Scientist: How does a small helical protein hold on to a surface where greasy side chains lie among charged ones and exposed backbone? That is the problem posed by this site on the single-stranded DNA-binding protein from Eubacterium.

The target sequence is: MLTNGVITHFEKLVGYRSKTYKAYFEKQDNSKNSKDGEKASHALFVAVPTLKELPFQNGDLIVIGKCSLKIDNTSEKAKSDSYRQLRNNCKVYTVSSVEPCLFGSKRMWHYELGCD

The starting 74-residue minibinder is: QPRALTKEEVREAYRQIKEAKRAGKLSKKTLRKIAKLYGEKAEYSPRYMAHVMRQLANSDSFSEEEFVKTFAAD

Structure prediction before any mutation:
Amino acid sequence: MLTNGVITHFEKLVGYRSKTYKAYFEKQDNSKNSKDGEKASHALFVAVPTLKELPFQNGDLIVIGKCSLKIDNTSEKAKSDSYRQLRNNCKVYTVSSVEPCLFGSKRMWHYELGCD
Amino acid sequence: QPRALTKEEVREAYRQIKEAKRAGKLSKKTLRKIAKLYGEKAEYSPRYMAHVMRQLANSDSFSEEEFVKTFAAD
């Protein structure tokens, strides 16, 4: 399979509304940058196979796996409290780079996310 | 400009993986090296390409045709 699990993506610009995606993800170790590839740039690499545009943007949140916690946008306090609960109960990564790779073979079409 | 691999490039990658597998040398490191070589030609991420190559190499459908369908242009 082209994926090794699922991620939950929280879309910042729409109140951190969430959706799960099948994805390939790989946690990265910041041990040394003397190896191949000068600097490992991100804590988490994510590839999301897709045949269509997806709404990933910098500042969005990623949780590995299915996450049932939701951001509550009914008030500023509810939003702040639910955001804090999410970060306290899950390892939350923040998207810091987005590269659409919608070229070549359609079987290889995907988005790449760098997350920290 | 990013591009799909040609069918011949994919056949070359397949032959390298097949030979490494026959020799008992198909490791994650070897796959990453092959994926880096061919990923640079097509500007694919070596991490993602190595993962896909590993899945194909370990599948019951490991074949040159499946590699061509996956990596070469439609």

Colleague: It has to cover the nonpolar groups without stranding the polar ones. Every structure and binding outcome here is computed, not measured. Each mutant is compared with the baseline, the best design so far.

Scientist: Were the binder to carry K36S, at a helix 2 lysine with no lasting target contact, how would it fare?

Colleague: It is predicted to be on par with the baseline. Binder Y44 picks up target C101, but the serine finds no steady partner either, which probably explains the tie.

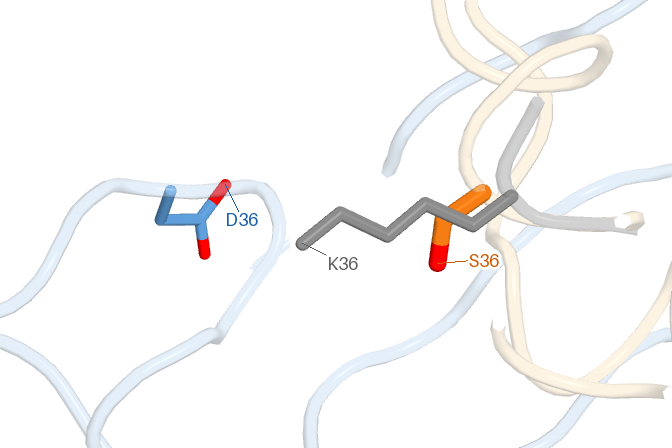
K36S is shown with target D36, with the old side chain gray, the new one orange and target residues blue. The close-ups each come from a single predicted structure, whose polar contacts are dashed; only those that persist from model to model count as bonds in the text.

Scientist: Binder loop residue Y44 rests against target F103 and M108. True or false: K36H+Y44L would favor binding.

Colleague: False; predicted binding is about the same. H36 stays unengaged, while L44 keeps target F103 and loses M108. Binder H51 and Q55 also lose hydrogen bonds to the target's M1 backbone, suggesting those are dispensable.

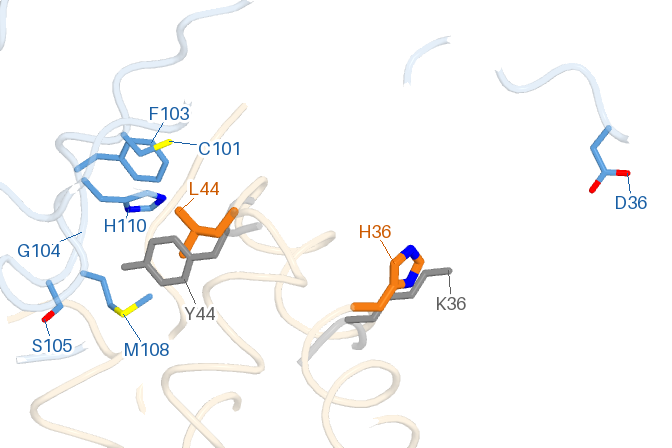
Y44L and K36H are shown with target D36, F103 and M108.

Scientist: A42 in helix 2 grazes target F103. T70 in helix 4 hydrogen-bonds to target S105 and R107 and lies against R107 and M108. Does A42M+T70E weaken or strengthen the grip?

Colleague: It is predicted to weaken it, and no reliable bound arrangement emerges. A carboxylate beside target M108 may be costly, but the two mutations cannot be separated.

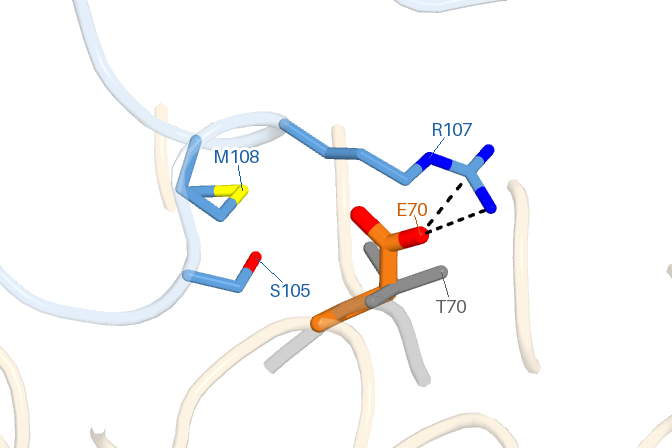
T70E is shown with target S105, R107 and M108.

Scientist: Claim: K36S+Y44L, replacing that idle lysine and the tyrosine on target F103 and M108, binds about as well as the baseline.

Colleague: True, as modelled. L44 meets target C101 and F103, while binder Q55 loses its hydrogen bond. Leucine seems an adequate nonpolar substitute.

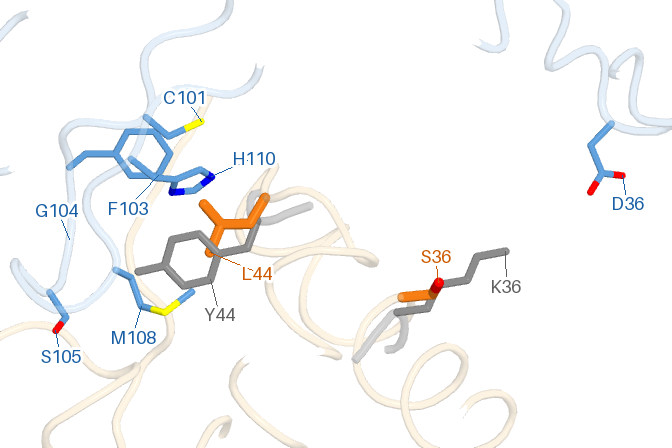
Y44L and K36S are shown with target D36, C101 and F103.

Scientist: Good or bad for binding: R3M, at a loop arginine that just brushes target F103?

Colleague: Neither, by prediction. Methionine makes no lasting contact, so little seems at stake there.

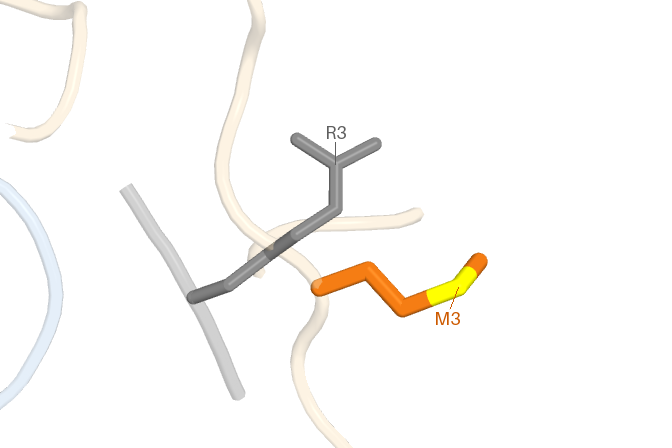
R3M is shown with no target residue near enough to draw.

Scientist: In helix 3, Y48 contacts target Y24, F45, A47, M108 and H110, while H51 touches target L2 and Y24 and hydrogen-bonds to the M1 and L2 backbone. E66 in helix 4 forms a salt bridge with target R107. Does R3L+Y48M+H51L+E66R bind more tightly or more loosely?

Colleague: More loosely, the prediction says, with no dependable placement. Removing two interface rings and reversing a charge near target R107 could each contribute.

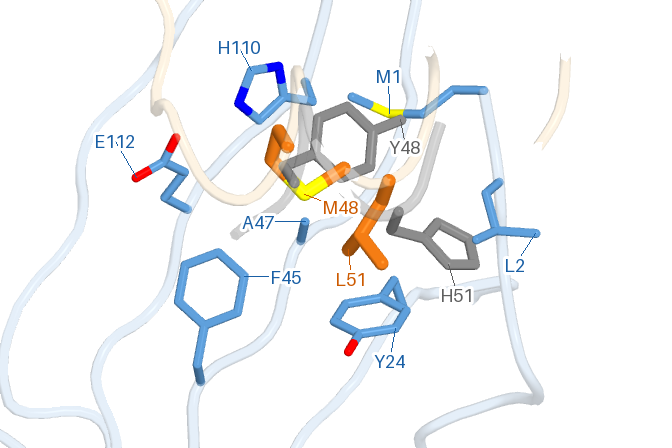
Y48M and H51L are shown with target M1, L2, Y24, F45 and H110.

Scientist: Loop residue A4 touches target G104, V52 in helix 3 sits against target L2 and M108, and K69 in helix 4 leans on target R107. How would A4F+V52P+K69A fare?

Colleague: It is predicted to be far worse, and its contacts cannot be trusted. Proline lacks the amide hydrogen a helix needs and may distort helix 3, though the other mutations could matter too.

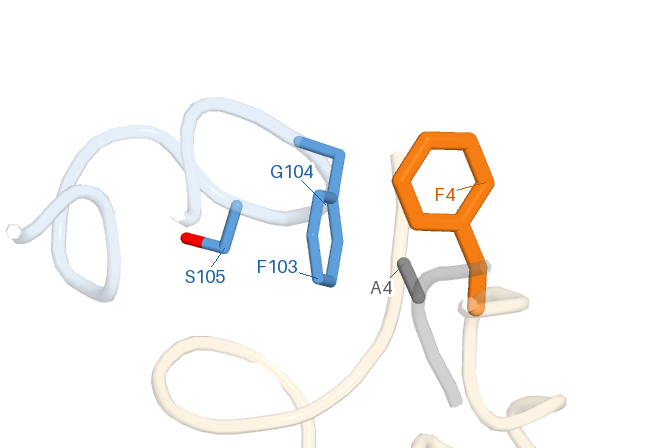
A4F is shown with target F103, G104 and S105.

Scientist: Y48A+Q55R+D74T changes that well-connected tyrosine, a helix 3 glutamine bonded to the target's M1 backbone, and an unengaged terminal aspartate. True or false: it would favor binding.

Colleague: False; computed binding is far worse, with no convincing complex. I suspect alanine leaves a hollow where the ring covered the target's strands, but Y48A is not tested alone.

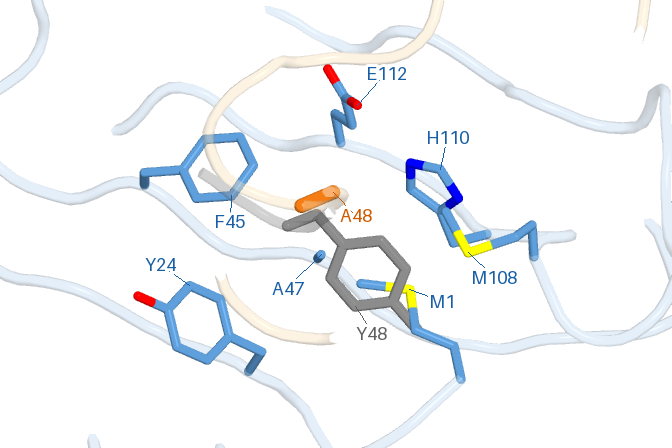
Y48A is shown with target Y24, F45, A47, M108 and H110.

Scientist: We still have the starting design, with Y44 on target F103 and M108, and T70 on target S105, R107 and M108. Does Y44F+T70Q weaken or strengthen the grip?

Colleague: It strengthens the predicted grip and becomes the baseline. F44 keeps those contacts and adds target C101 and H110. Q70 retains its neighbors and now hydrogen-bonds to the backbone of target R107. Broader nonpolar packing, glutamine's longer reach, or both may be responsible.

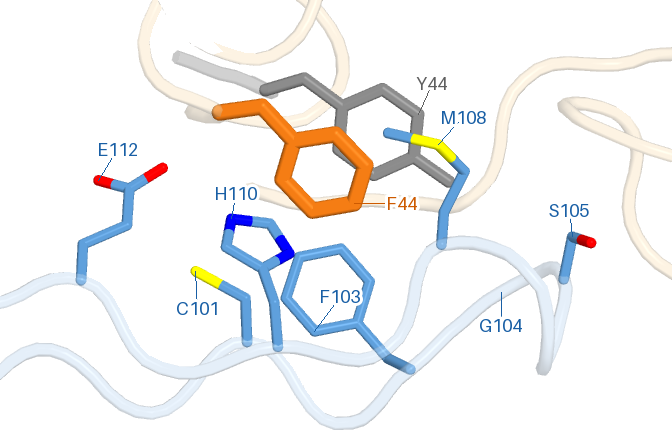
Y44F is shown with target C101, F103, M108 and H110.

Scientist: R3M+V52T+Q55L+E66R alters residues touching target F103, L2 and M108, M1, and R107, respectively. Claim: it binds about as well as the new baseline.

Colleague: False; it is expected to bind worse. T52 keeps target L2 but loses M108, L55 touches target M1 and L2 without a hydrogen bond, and the salt bridge at 66 disappears. Binder H51 also loses its hold on target M1 and L2. A hydroxyl may suit position 52's greasy surroundings poorly, among other possible causes.

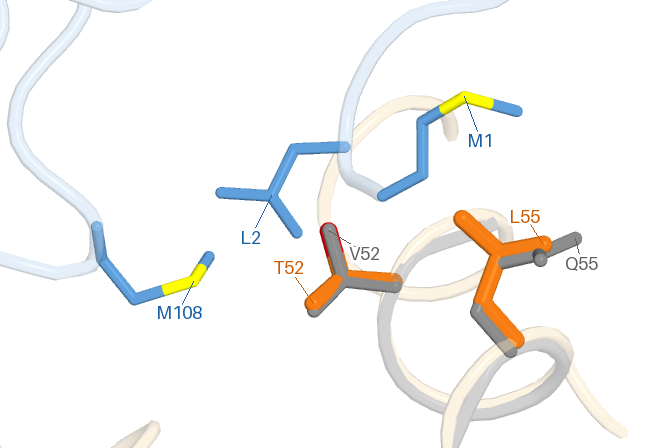
V52T and Q55L are shown with target M1, L2 and M108.

Scientist: H51 engages target M1, L2 and Y24, V52 covers target L2 and M108, and loop residue A72 skims target S105. Good or bad for binding: H51G+V52Y+A72L?

Colleague: Very bad, as modelled. G51 scarcely reaches target L2, Y52 contacts target M1 and M108, and L72 still only skims S105. Binder F44 loses target C101 and H110. New polar contacts elsewhere apparently cannot offset the lost packing, and glycine may also loosen the helix.

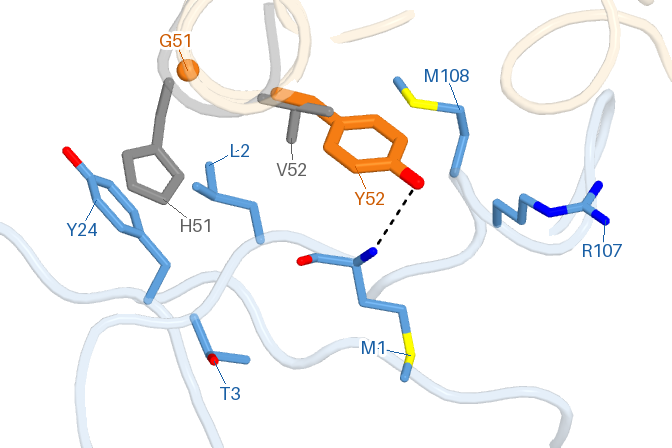
V52Y and H51G are shown with target M1, L2, Y24 and M108.

Scientist: Binder F44 and Y48 both touch target M108 and H110, among others. Does F44H+Y48H bind more tightly or more loosely?

Colleague: Far more loosely, by prediction, with no credible docking. Histidine is smaller and more polar, so one or both replacements probably cover this patch poorly.

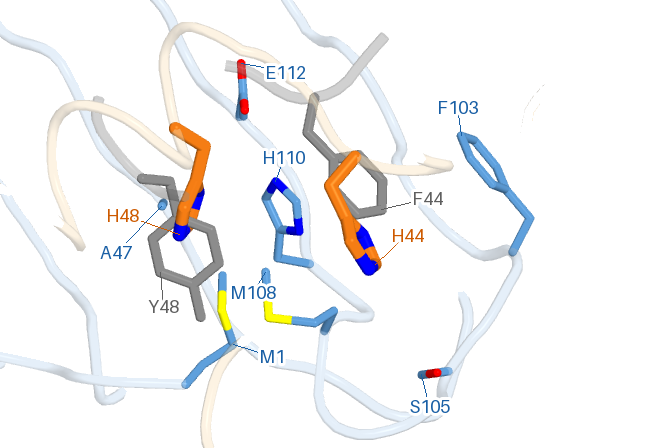
Y48H and F44H are shown with target A47, F103, M108 and H110.

Scientist: Were the binder to carry H51Y alone, replacing the histidine on target M1, L2 and Y24, how would it fare?

Colleague: Better, according to the prediction, so it joins the baseline. Y51 lies against target L2, T3 and Y24 and hydrogen-bonds to the M1 and T3 backbone. Binder Y48 gains a bond to the target's L2 backbone, although Q55 lets go of M1. The larger ring seems to reach more of the target's N-terminus.

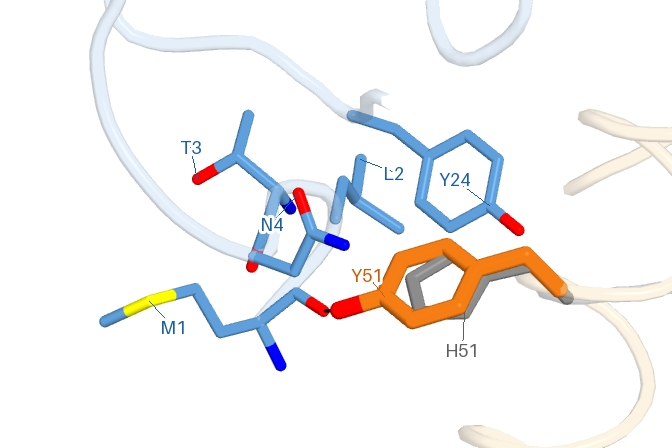
H51Y is shown with target M1, L2, T3, N4 and Y24.

Scientist: F44 touches target C101, F103, M108 and H110. True or false: F44I would favor binding.

Colleague: False; computed binding is essentially unchanged, and the baseline keeps phenylalanine. I44 retains all those neighbors except C101, and binder Y48 loses its new hydrogen bond. An aromatic ring appears unnecessary at 44.

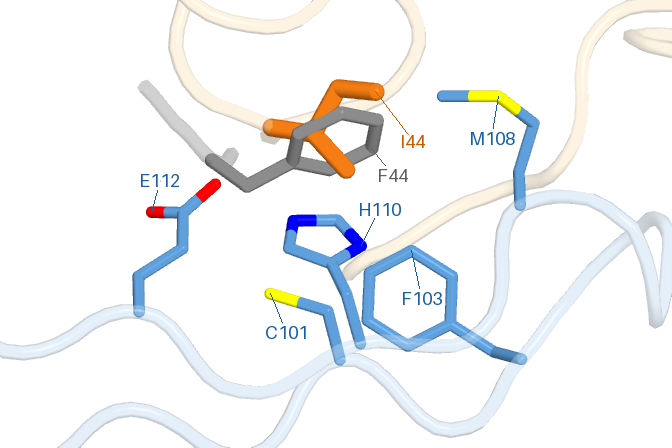
F44I is shown with target C101, F103, M108 and H110.

Scientist: E43G+F44I+A73K adds two loop mutations to that one. E43 has no steady partner, and A73 touches target G104. Does the combination weaken or strengthen the grip?

Colleague: It strengthens the modelled grip, and all three are carried forward. G43 grazes target C101, I44 contacts target M108 and H110, and K73 brushes target S105. These contacts do not explain the gain. Since F44I alone ties, E43G or A73K presumably contributes.

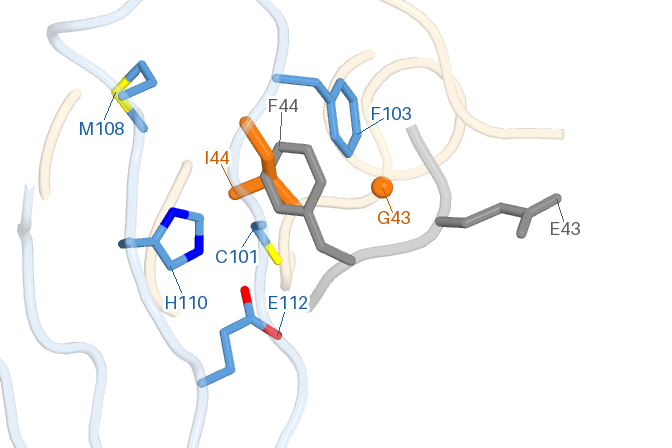
F44I and E43G are shown with target C101, F103, M108 and H110.

Scientist: E8 in helix 1 and R54 in helix 3 make no lasting target contact. Loop residue S45 touches target F45 and bonds through its backbone to target E112, while E66 pairs with target R107. Claim: E8A+S45A+R54Q+E66V binds about as well as the baseline.

Colleague: False; it is predicted to bind better, and all four are kept. A45 preserves both contacts, while A8, Q54 and V66 have no steady partners. The salt bridge goes, as does binder Q70's packing against target R107, so the contacts offer no clear reason for the improvement.

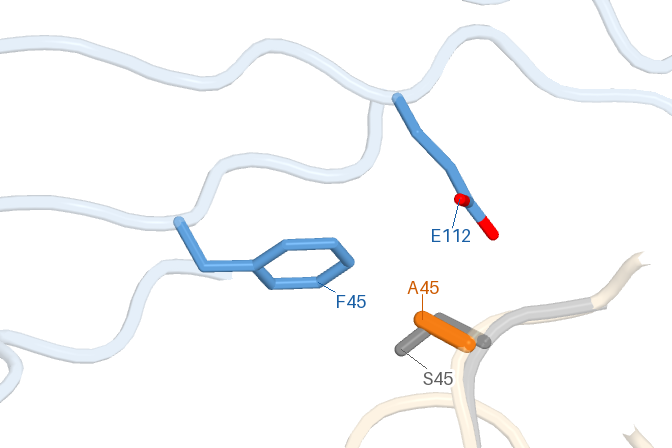
S45A is shown with target F45 and E112.

Scientist: Which design is best overall?

Colleague: That last one, with a confidently modelled interface and far better predicted binding than the start. Relative to the start, it carries E8A+E43G+Y44I+S45A+H51Y+R54Q+E66V+T70Q+A73K.

Its sequence is: QPRALTKAEVREAYRQIKEAKRAGKLSKKTLRKIAKLYGEKAGIAPRYMAYVMQQLANSDSFSEEVFVKQFAKD

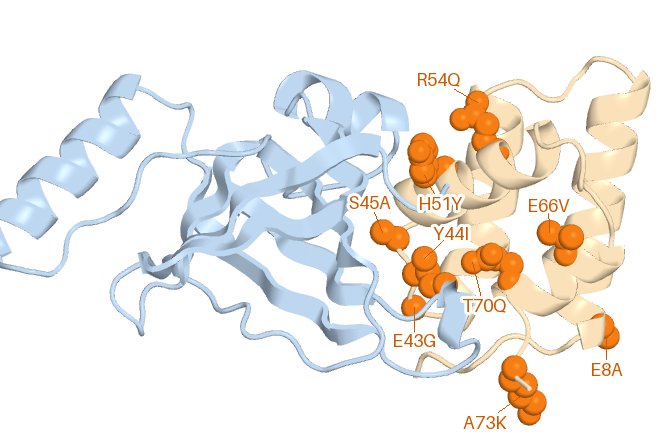
The final complex is shown with the target pale blue, the binder pale orange and side chains that differ from the start as orange spheres.

Scientist: What does this target want from a binder?

Colleague: The predictions favor a nonpolar center on helix 3: tyrosine at 48 across the target's strands, tyrosine at 51 against its N-terminus, and a compact valine at 52 on target L2 and M108. Both tyrosines also hydrogen-bond to target backbone, and H51Y is the only gain traced to a single mutation. Binder position 44 accepts several bulky hydrophobic residues and, with F71, helps cover target M108. Around the rim, binder R32 and R47 pair with target E26, and Q70 bonds to target S105 and R107. The salt bridge at 66 appears expendable.

The predictions disfavor combinations that shrink 48, remove the ring at 51, put proline, threonine or tyrosine at 52, or place arginine at 66 or glutamate at 70. Each of those comes bundled with other mutations, so its individual cost remains uncertain.